A binder for this site had to cover the nonpolar side chains of a mostly helical surface while accommodating the acidic and basic groups scattered among them. Burying hydrocarbon is favorable, but burying a charge without a partner is costly. The target was a sequence from an IS30-family transposase, possibly a single domain, and the binder was a nanobody.

Target: MNKFFDLDNRKKLQFLLSDGFSLTIIQKKLNITRSILYTELKRGLTAEEYQNRQYVKYSPVKAIVSEIKKYVGEDSWDVVKEACYEKRDL

Starting nanobody: EVQLVESGGGLVQPGGSLRLSCAASGRTSDIVAMGWFRQAPGQEREFVALIVWSSGRTDYSDSAKGRFTISRDNAKNTVYLQMNSLKPEDTGVYFCAAFDIYRAPPAYWGQGTQVTVSS

Co-folded model of the target and the binder:
Amino acid sequence: MNKFFDLDNRKKLQFLLSDGFSLTIIQKKLNITRSILYTELKRGLTAEEYQNRQYVKYSPVKAIVSEIKKYVGEDSWDVVKEACYEKRDL
Amino acid sequence: EVQLVESGGGLVQPGGSLRLSCAASGRTSDIVAMGWFRQAPGQEREFVALIVWSSGRTDYSDSAKGRFTISRDNAKNTVYLQMNSLKPEDTGVYFCAAFDIYRAPPAYWGQGTQVTVSS
Repeated sequence: MNKFFDLDNRKKLQFLLSDGFSLTIIQKKLNITRSILYTELKRGLTAEEYQNRQYVKYSPVKAIVSEIKKYVGEDSWDVVKEACYEKRDL
Repeated sequence: EVQLVESGGGLVQPGGSLRLSCAASGRTSDIVAMGWFRQAPGQEREFVALIVWSSGRTDYSDSAKGRFTISRDNAKNTVYLQMNSLKPEDTGVYFCAAFDIYRAPPAYWGQGTQVTVSS
């Protein structure tokens, strides 16, 4: 259930991670649970980045695309991903 | 803001067909995909079909494959769901949904159209 993370809140998360705030402080600033935060980090990072705790690489667009992916089969994934990144640039 | 208006629901016998329409209006240039979900009484909304706006590529739930076809009319900002070989378990409210990159997916929902499959 992801009712919190629209693009604006994802950009805020990206900014806080880039500034080096701890996850505990980020939780307080965003008023979310640790579980919600970890779930979102998994959306915006590759599995390797998440495992290696490379949280500064968190991408808001990658997180949104990850959520859309659950509705899209493997055959359409490359096209959906491309369309999403195209909208980001506009 | 995007508004979605569904139509085409109704009462049909098992084995029959229906065609649903969903017209999108407003700031539709931000839409990346549109789709259909359905909800039977007492159940959660379940995914039925999706079409990628730019390419026209489609995806279906297992229950829809082989029976339902999603399509779009590029000029009308409209998506369609052709439902064939309908079964009583297809009964429910069918919701159009739209996806963009700004709001938590799905970004927008229609009000729904009732489909009832009964003899």

All structures and outcomes here were computational predictions, judged at the interface, and none was measured. Residues are numbered sequentially along each chain, without an antibody numbering scheme. Every substitution was made in the nanobody, on the running best, which at first was the starting design.

## Variant 1: V32G/P106V

Val32 in CDR1 rested against the target's Cys84 and Lys87, while Pro106 in CDR3 only grazed its Tyr71. V32G/P106V left the predicted hold on the target looser than that of the running best. No reliable complex emerged. Removing a nonpolar side chain and a backbone-restraining proline may have loosened both loops, but the two effects could not be separated.

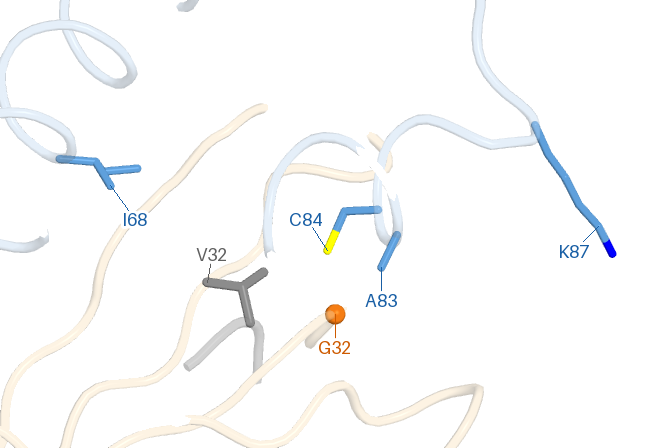
Close-up of V32G near Cys84 and Lys87, with the old side chain gray, the new one orange and target residues blue. In every panel, a dashed line is a polar contact in that particular model; the text follows the consensus of the predictions, so the two can differ.

## Variant 2: V32I/D100S

Here Val32 was enlarged, and CDR3's Asp100, which brushed the target's Ile64 and Ile68, lost its charge. Modelled in complex, the V32I/D100S variant was seemingly no different as a binder. Ile32 met Ala83 and Lys87, and Ser100 still skimmed Ile64. The hydrogen bond to the target's Ser76 passed from the binder's Asp59 to its Thr58 backbone. Contacts appeared to be exchanged without net benefit.

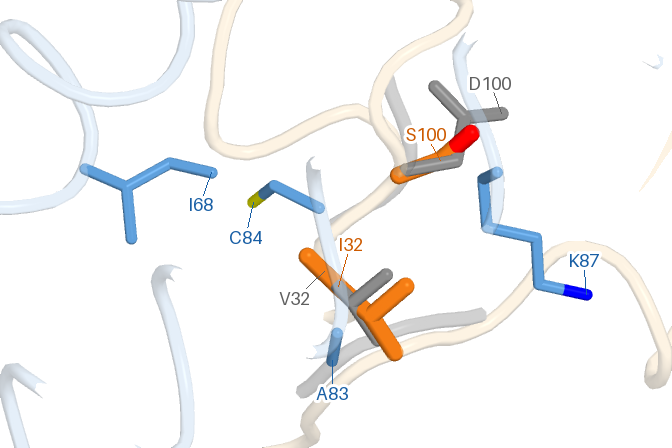
Close-up of V32I/D100S with the target's Ile68, Ala83, Cys84 and Lys87.

## Variant 3: I101R

Ile101 in CDR3 lay against the target's Ile64, Cys84, Lys87 and Arg88. I101R likely disfavored complex formation. The binder could no longer be placed with confidence. Isoleucine can nestle against the hydrocarbon stems of lysine and arginine, whereas an incoming arginine probably brought unwelcome positive charge close to theirs.

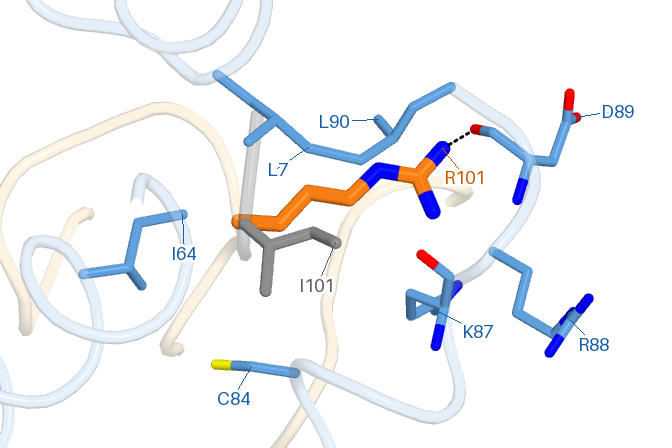
Close-up of I101R among the target's Ile64, Cys84, Lys87 and Arg88.

## Variant 4: F99S/Y102E

In CDR3, Phe99 covered the target's Ile68 and Tyr71, and Tyr102 lay against its Leu7, with a hydrogen bond joining their backbones. With F99S/Y102E, predicted binding suffered. The binding mode became uncertain. Both aromatic rings had given way to polar groups poorly suited to nonpolar partners, so either change could have been responsible.

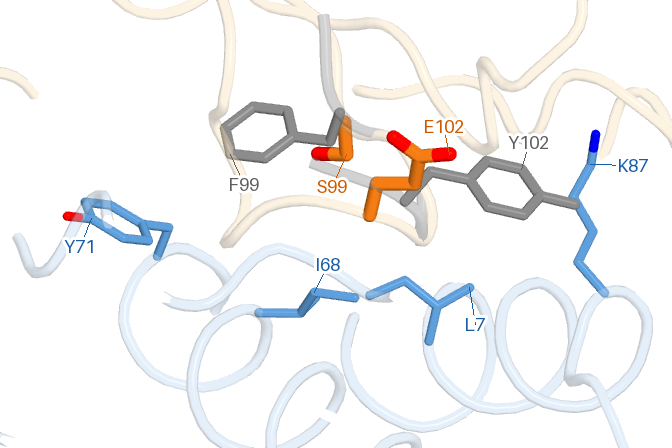
Close-up of F99S/Y102E with the target's Leu7, Ile68 and Tyr71.

## Variant 5: V32L/D59E

Val32 sat against the target's Cys84 and Lys87. Asp59 in CDR2 touched its Val72 and hydrogen-bonded to Ser76 and the Gly73 backbone. The V32L/D59E variant seemed, in the model, to bind about as strongly as the running best.

Leu32 met Ala83 and Cys84, while the longer Glu59 engaged only Ser76, keeping that hydrogen bond. The binder's Phe47 reached Val72, its Ser54 bonded to Glu86, and its Ile101 traded Cys84 and Arg88 for Leu7. Gains and losses presumably cancelled.

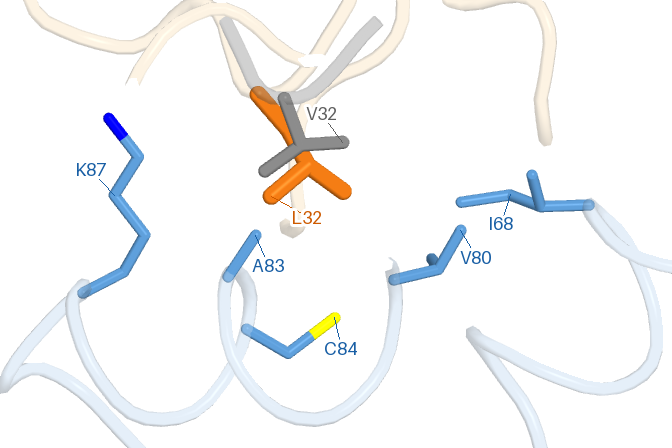
Close-up of V32L with the target's Ala83, Cys84 and Lys87.

## Variant 6: I31T/F99A

Ile31 in CDR1 made only glancing contact with the target's Lys87, while Phe99 leaned on Ile68 and Tyr71. I31T/F99A was a predicted loss for binding. No dependable arrangement was found. Removal of the ring was the more obvious suspect, although this pair alone could not clear Thr31.

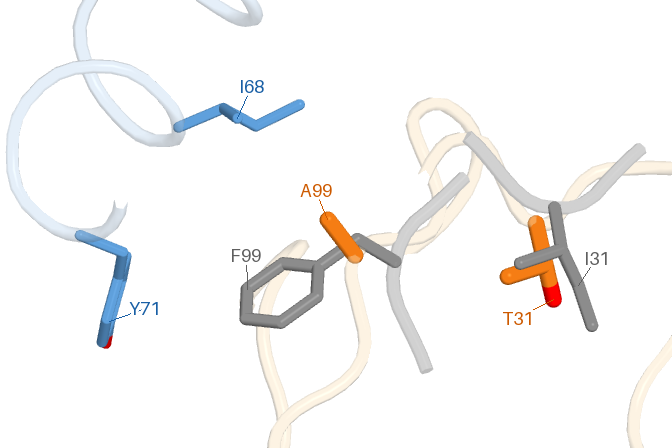
Close-up of I31T/F99A with the target's Ile68 and Tyr71.

## Variant 7: D30L

Asp30 in CDR1 sat at the fringe, just within reach of the target's Lys87. D30L left the predicted hold on the target as it was. Leu30 was equally peripheral, suggesting that the acid had contributed little and that leucine found little surface to bury.

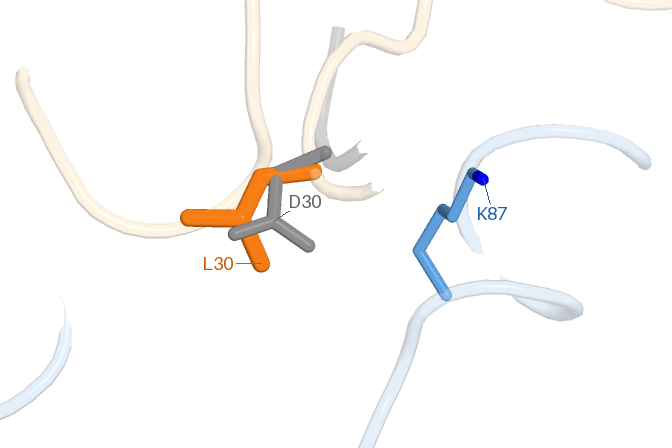
Close-up of D30L beside the target's Lys87.

## Variant 8: R57L/I101R

Arg57 in CDR2 hydrogen-bonded to the backbone of the target's Asp75 and lay along Ser76 and Val79. Ile101 occupied its patch by Ile64, Cys84, Lys87 and Arg88. Modelled with the target, the R57L/I101R variant was seemingly a weaker binder. It settled into no convincing position. Leucine could not supply arginine's hydrogen bond, but I101R had already been harmful alone, so the cost of R57L remained unknown.

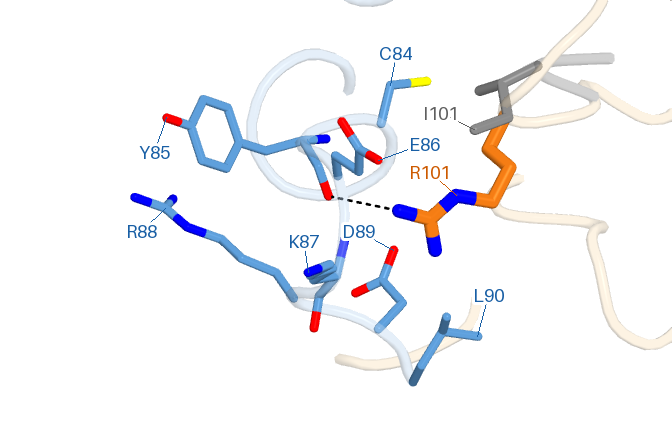
Close-up of I101R with the target's Cys84, Lys87, Arg88 and neighboring residues.

## Variant 9: A107N

Ala107 in CDR3 had no persistent contact with the target. A107N likely favored complex formation, and this variant became the running best.

Asn107 reached the target's Tyr71, whose hydroxyl makes a plausible partner for an amide, and the binder shifted. In CDR2, Val52 gained contact with Ala83, Ser54 hydrogen-bonded to Glu86, and Arg57 formed a salt bridge with Glu82. Val32 left Cys84, Ile101 left Arg88, and Asp59 lost its bond to Gly73. The benefit may have come as much from this reseating as from the asparagine's own contact.

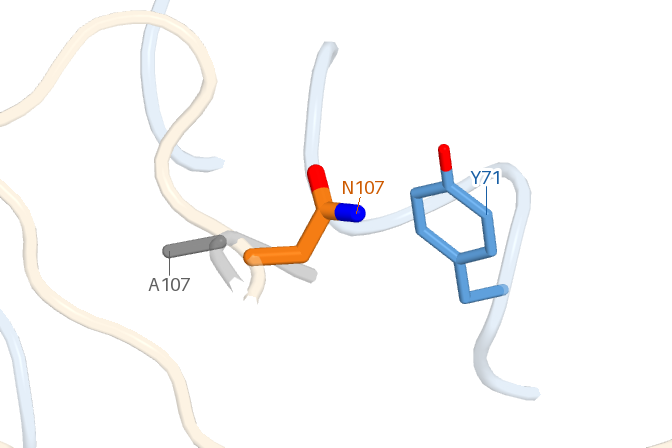
Close-up of A107N near the target's Tyr71, with the old binder superimposed on the new pose.

## Variant 10: S55T

Ser55 in CDR2 lightly touched the target's Glu86. With S55T, predicted binding suffered severely. The model offered no trustworthy complex. So faint a contact did not explain so large an effect, although threonine's branched side chain might have strained the loop.

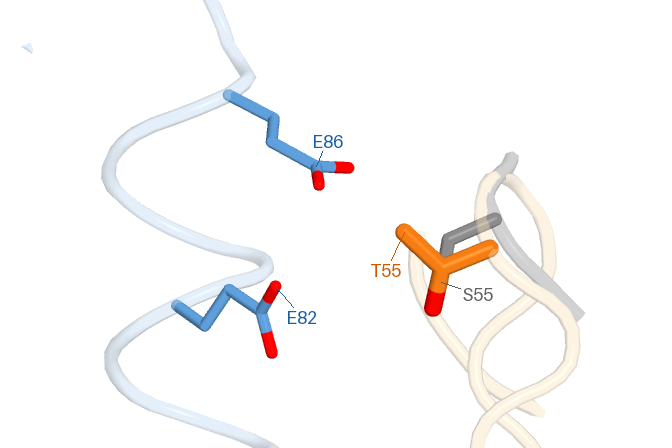
Close-up of S55T with the target's Glu82 and Glu86.

## Variant 11: I101V/A104P

Ile101 now contacted the target's Ile64, Lys87 and Leu90, and Ala104 in CDR3 nestled against its N-terminal stretch from Asn2 to Asp6. In the prediction, the I101V/A104P variant bound far less strongly than the running best. Its placement was unresolved. Valine shortened a nonpolar contact, while proline removed a backbone NH and constrained a closely fitted loop. Either might have caused the loss.

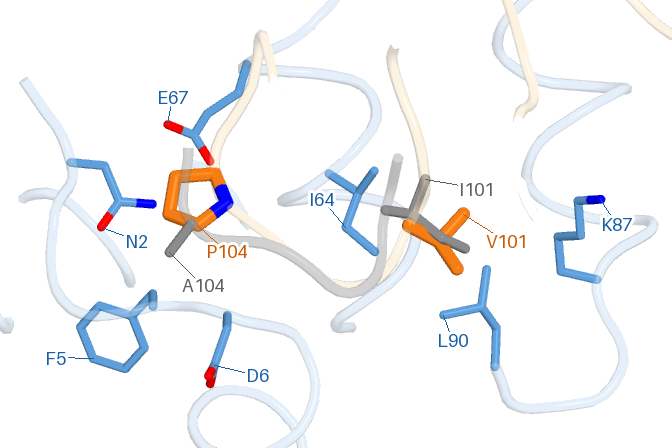
Close-up of I101V/A104P with target residues including Asn2, Phe5, Ile64, Lys87 and Leu90.

## Variant 12: S29D/A33F

In CDR1, Ser29 hydrogen-bonded through its backbone to the target's Lys87, and Ala33 had no lasting partner. S29D/A33F was a predicted gain for binding, and both substitutions were carried forward.

Asp29 kept the backbone bond, Phe33 reached Ile68, Val72 and Val80, and the binder's Val32 regained Cys84. Filling unused nonpolar space was a plausible explanation, but an acid near Lys87 could also have helped, and neither change was tested alone.

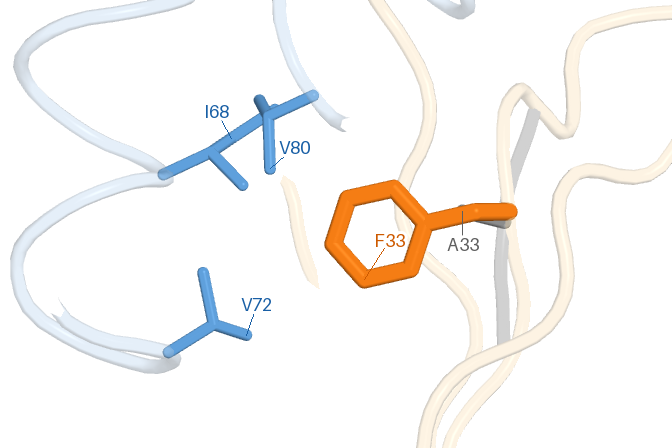
Close-up of A33F with the target's Ile68, Val72 and Val80.

## Variant 13: F99A

Phe99, still resting on the target's Ile68 and Tyr71, was now changed by itself. F99A left the predicted hold looser than that of the running best. Ala99 retained Ile68 but could not reach Tyr71. The binder's Asn107 also lost its hydrogen bond to Tyr71, and Ala104 lost the target's Phe4. The ring therefore seemed both to bury surface and to position the rest of CDR3.

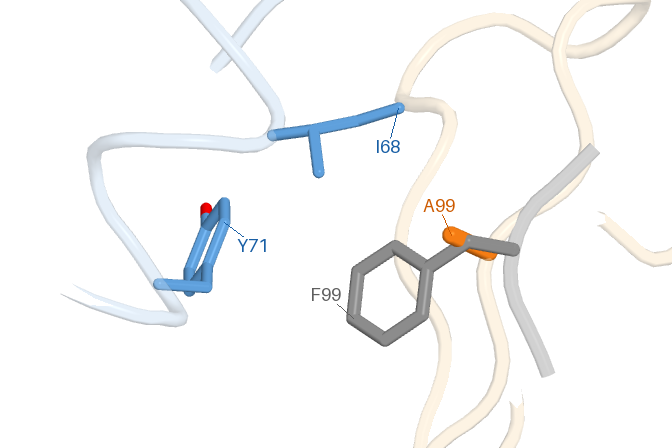
Close-up of F99A with the target's Ile68 and Tyr71.

## Variant 14: D30S

Asp30 remained at the edge, brushing the target's Lys87. The D30S variant, modelled in complex, was seemingly no different as a binder. Ser30 kept that marginal contact, while the binder's Phe33, Phe37 and Leu50 all drew away from Val72 at no evident cost. As with leucine, the side chain at this position appeared to matter little.

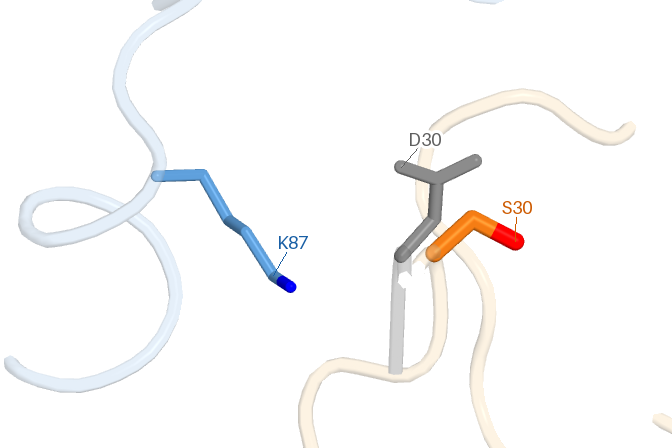
Close-up of D30S beside the target's Lys87.

## Variant 15: F33L/D100S

Phe33 lay against the target's Ile68, Val72 and Val80, whereas Asp100 had no consistent contact. F33L/D100S likely favored complex formation, and the pair entered the running best.

Leu33 settled against Val80 and Ala83, and Ser100 remained without a partner. Asp29 lost its backbone bond to Lys87, and Val32 withdrew from Ala83 and Cys84, so the contacts did not readily explain the gain. Leucine may have fitted more comfortably, or removing an unpaired charge may have helped. D100S had earlier been part of a neutral pair, but in a different background, which left the credit unassigned.

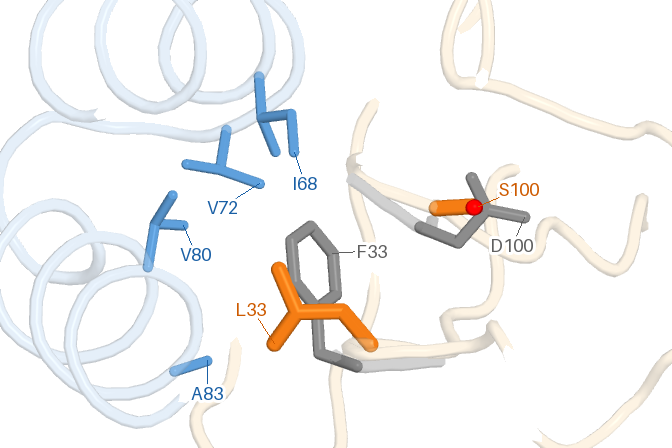
Close-up of F33L/D100S with the target's Ile68, Val72, Val80 and Ala83.

## Variant 16: F99A

Phe99 continued to span the target's Ile68 and Tyr71, now with leucine at binder position 33. With F99A, predicted binding suffered heavily. This time no credible complex remained. The bulkier Phe33, which also touched Ile68, may have cushioned the same substitution earlier, although that was only an inference.

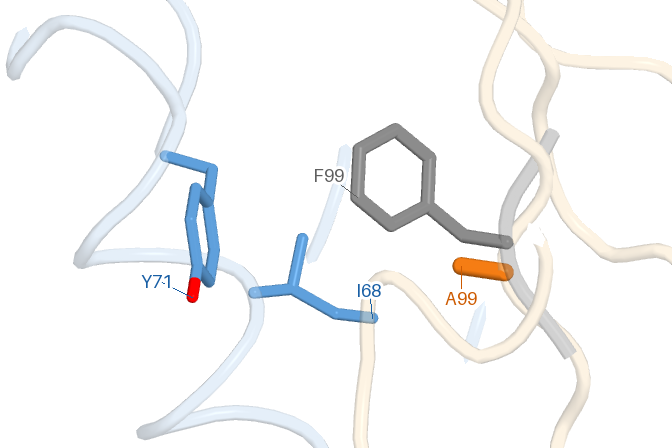
Close-up of F99A beside the target's Ile68 and Tyr71.

## What the target wanted

The overall best was variant 15, which differed from the start by S29D/A33L/D100S/A107N. Its interface was modelled with confidence, and its predicted binding was far better than that of the starting design.

Final nanobody: EVQLVESGGGLVQPGGSLRLSCAASGRTDDIVLMGWFRQAPGQEREFVALIVWSSGRTDYSDSAKGRFTISRDNAKNTVYLQMNSLKPEDTGVYFCAAFSIYRAPPNYWGQGTQVTVSS

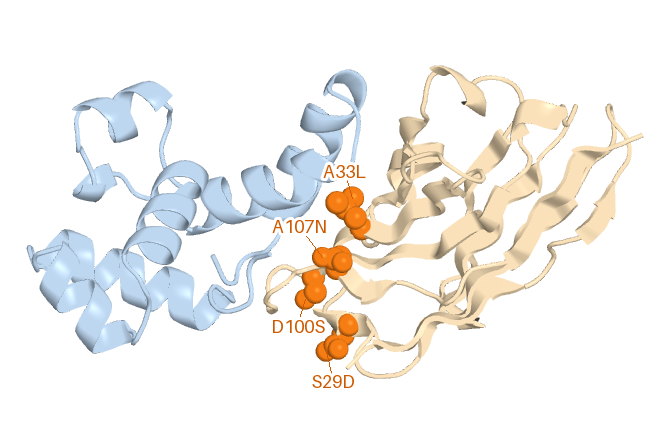
The final complex, with the target pale blue, the binder pale orange and side chains that differ from the start as orange spheres.

The predictions favored a nonpolar core built around the target's Ile68 and Tyr71. The clearest requirement was a large side chain such as phenylalanine at binder position 99. Asparagine at 107 supplied a hydrogen bond to Tyr71, which the framework's Phe37 and Trp109 also contacted. Isoleucine suited position 101, against the target's Ile64, Lys87 and Leu90. Both improved designs with a larger hydrophobic residue at 33 reached the target's Val80, and the leucine version fared best, though always alongside other changes.

Around this core, the favored model paired the binder's Arg57 with Glu82, Ser54 with Glu86, Asp59 with Ser76 and Tyr102 with Asp89, while the small Ala104 fitted against the target's N-terminus. These roles were not tested individually, nor was the possible repulsion between the binder's Asp62 and the target's Asp75. Position 30 tolerated varied chemistry, and position 32 accepted larger aliphatic residues in paired changes.

The predictions argued against shrinking Phe99, placing arginine at 101 or putting threonine at 55. They also warranted caution with glycine at 32, threonine at 31, leucine at 57, valine at 101 or 106, glutamate at 102 and proline at 104, each of which appeared only in an unfavorable pair.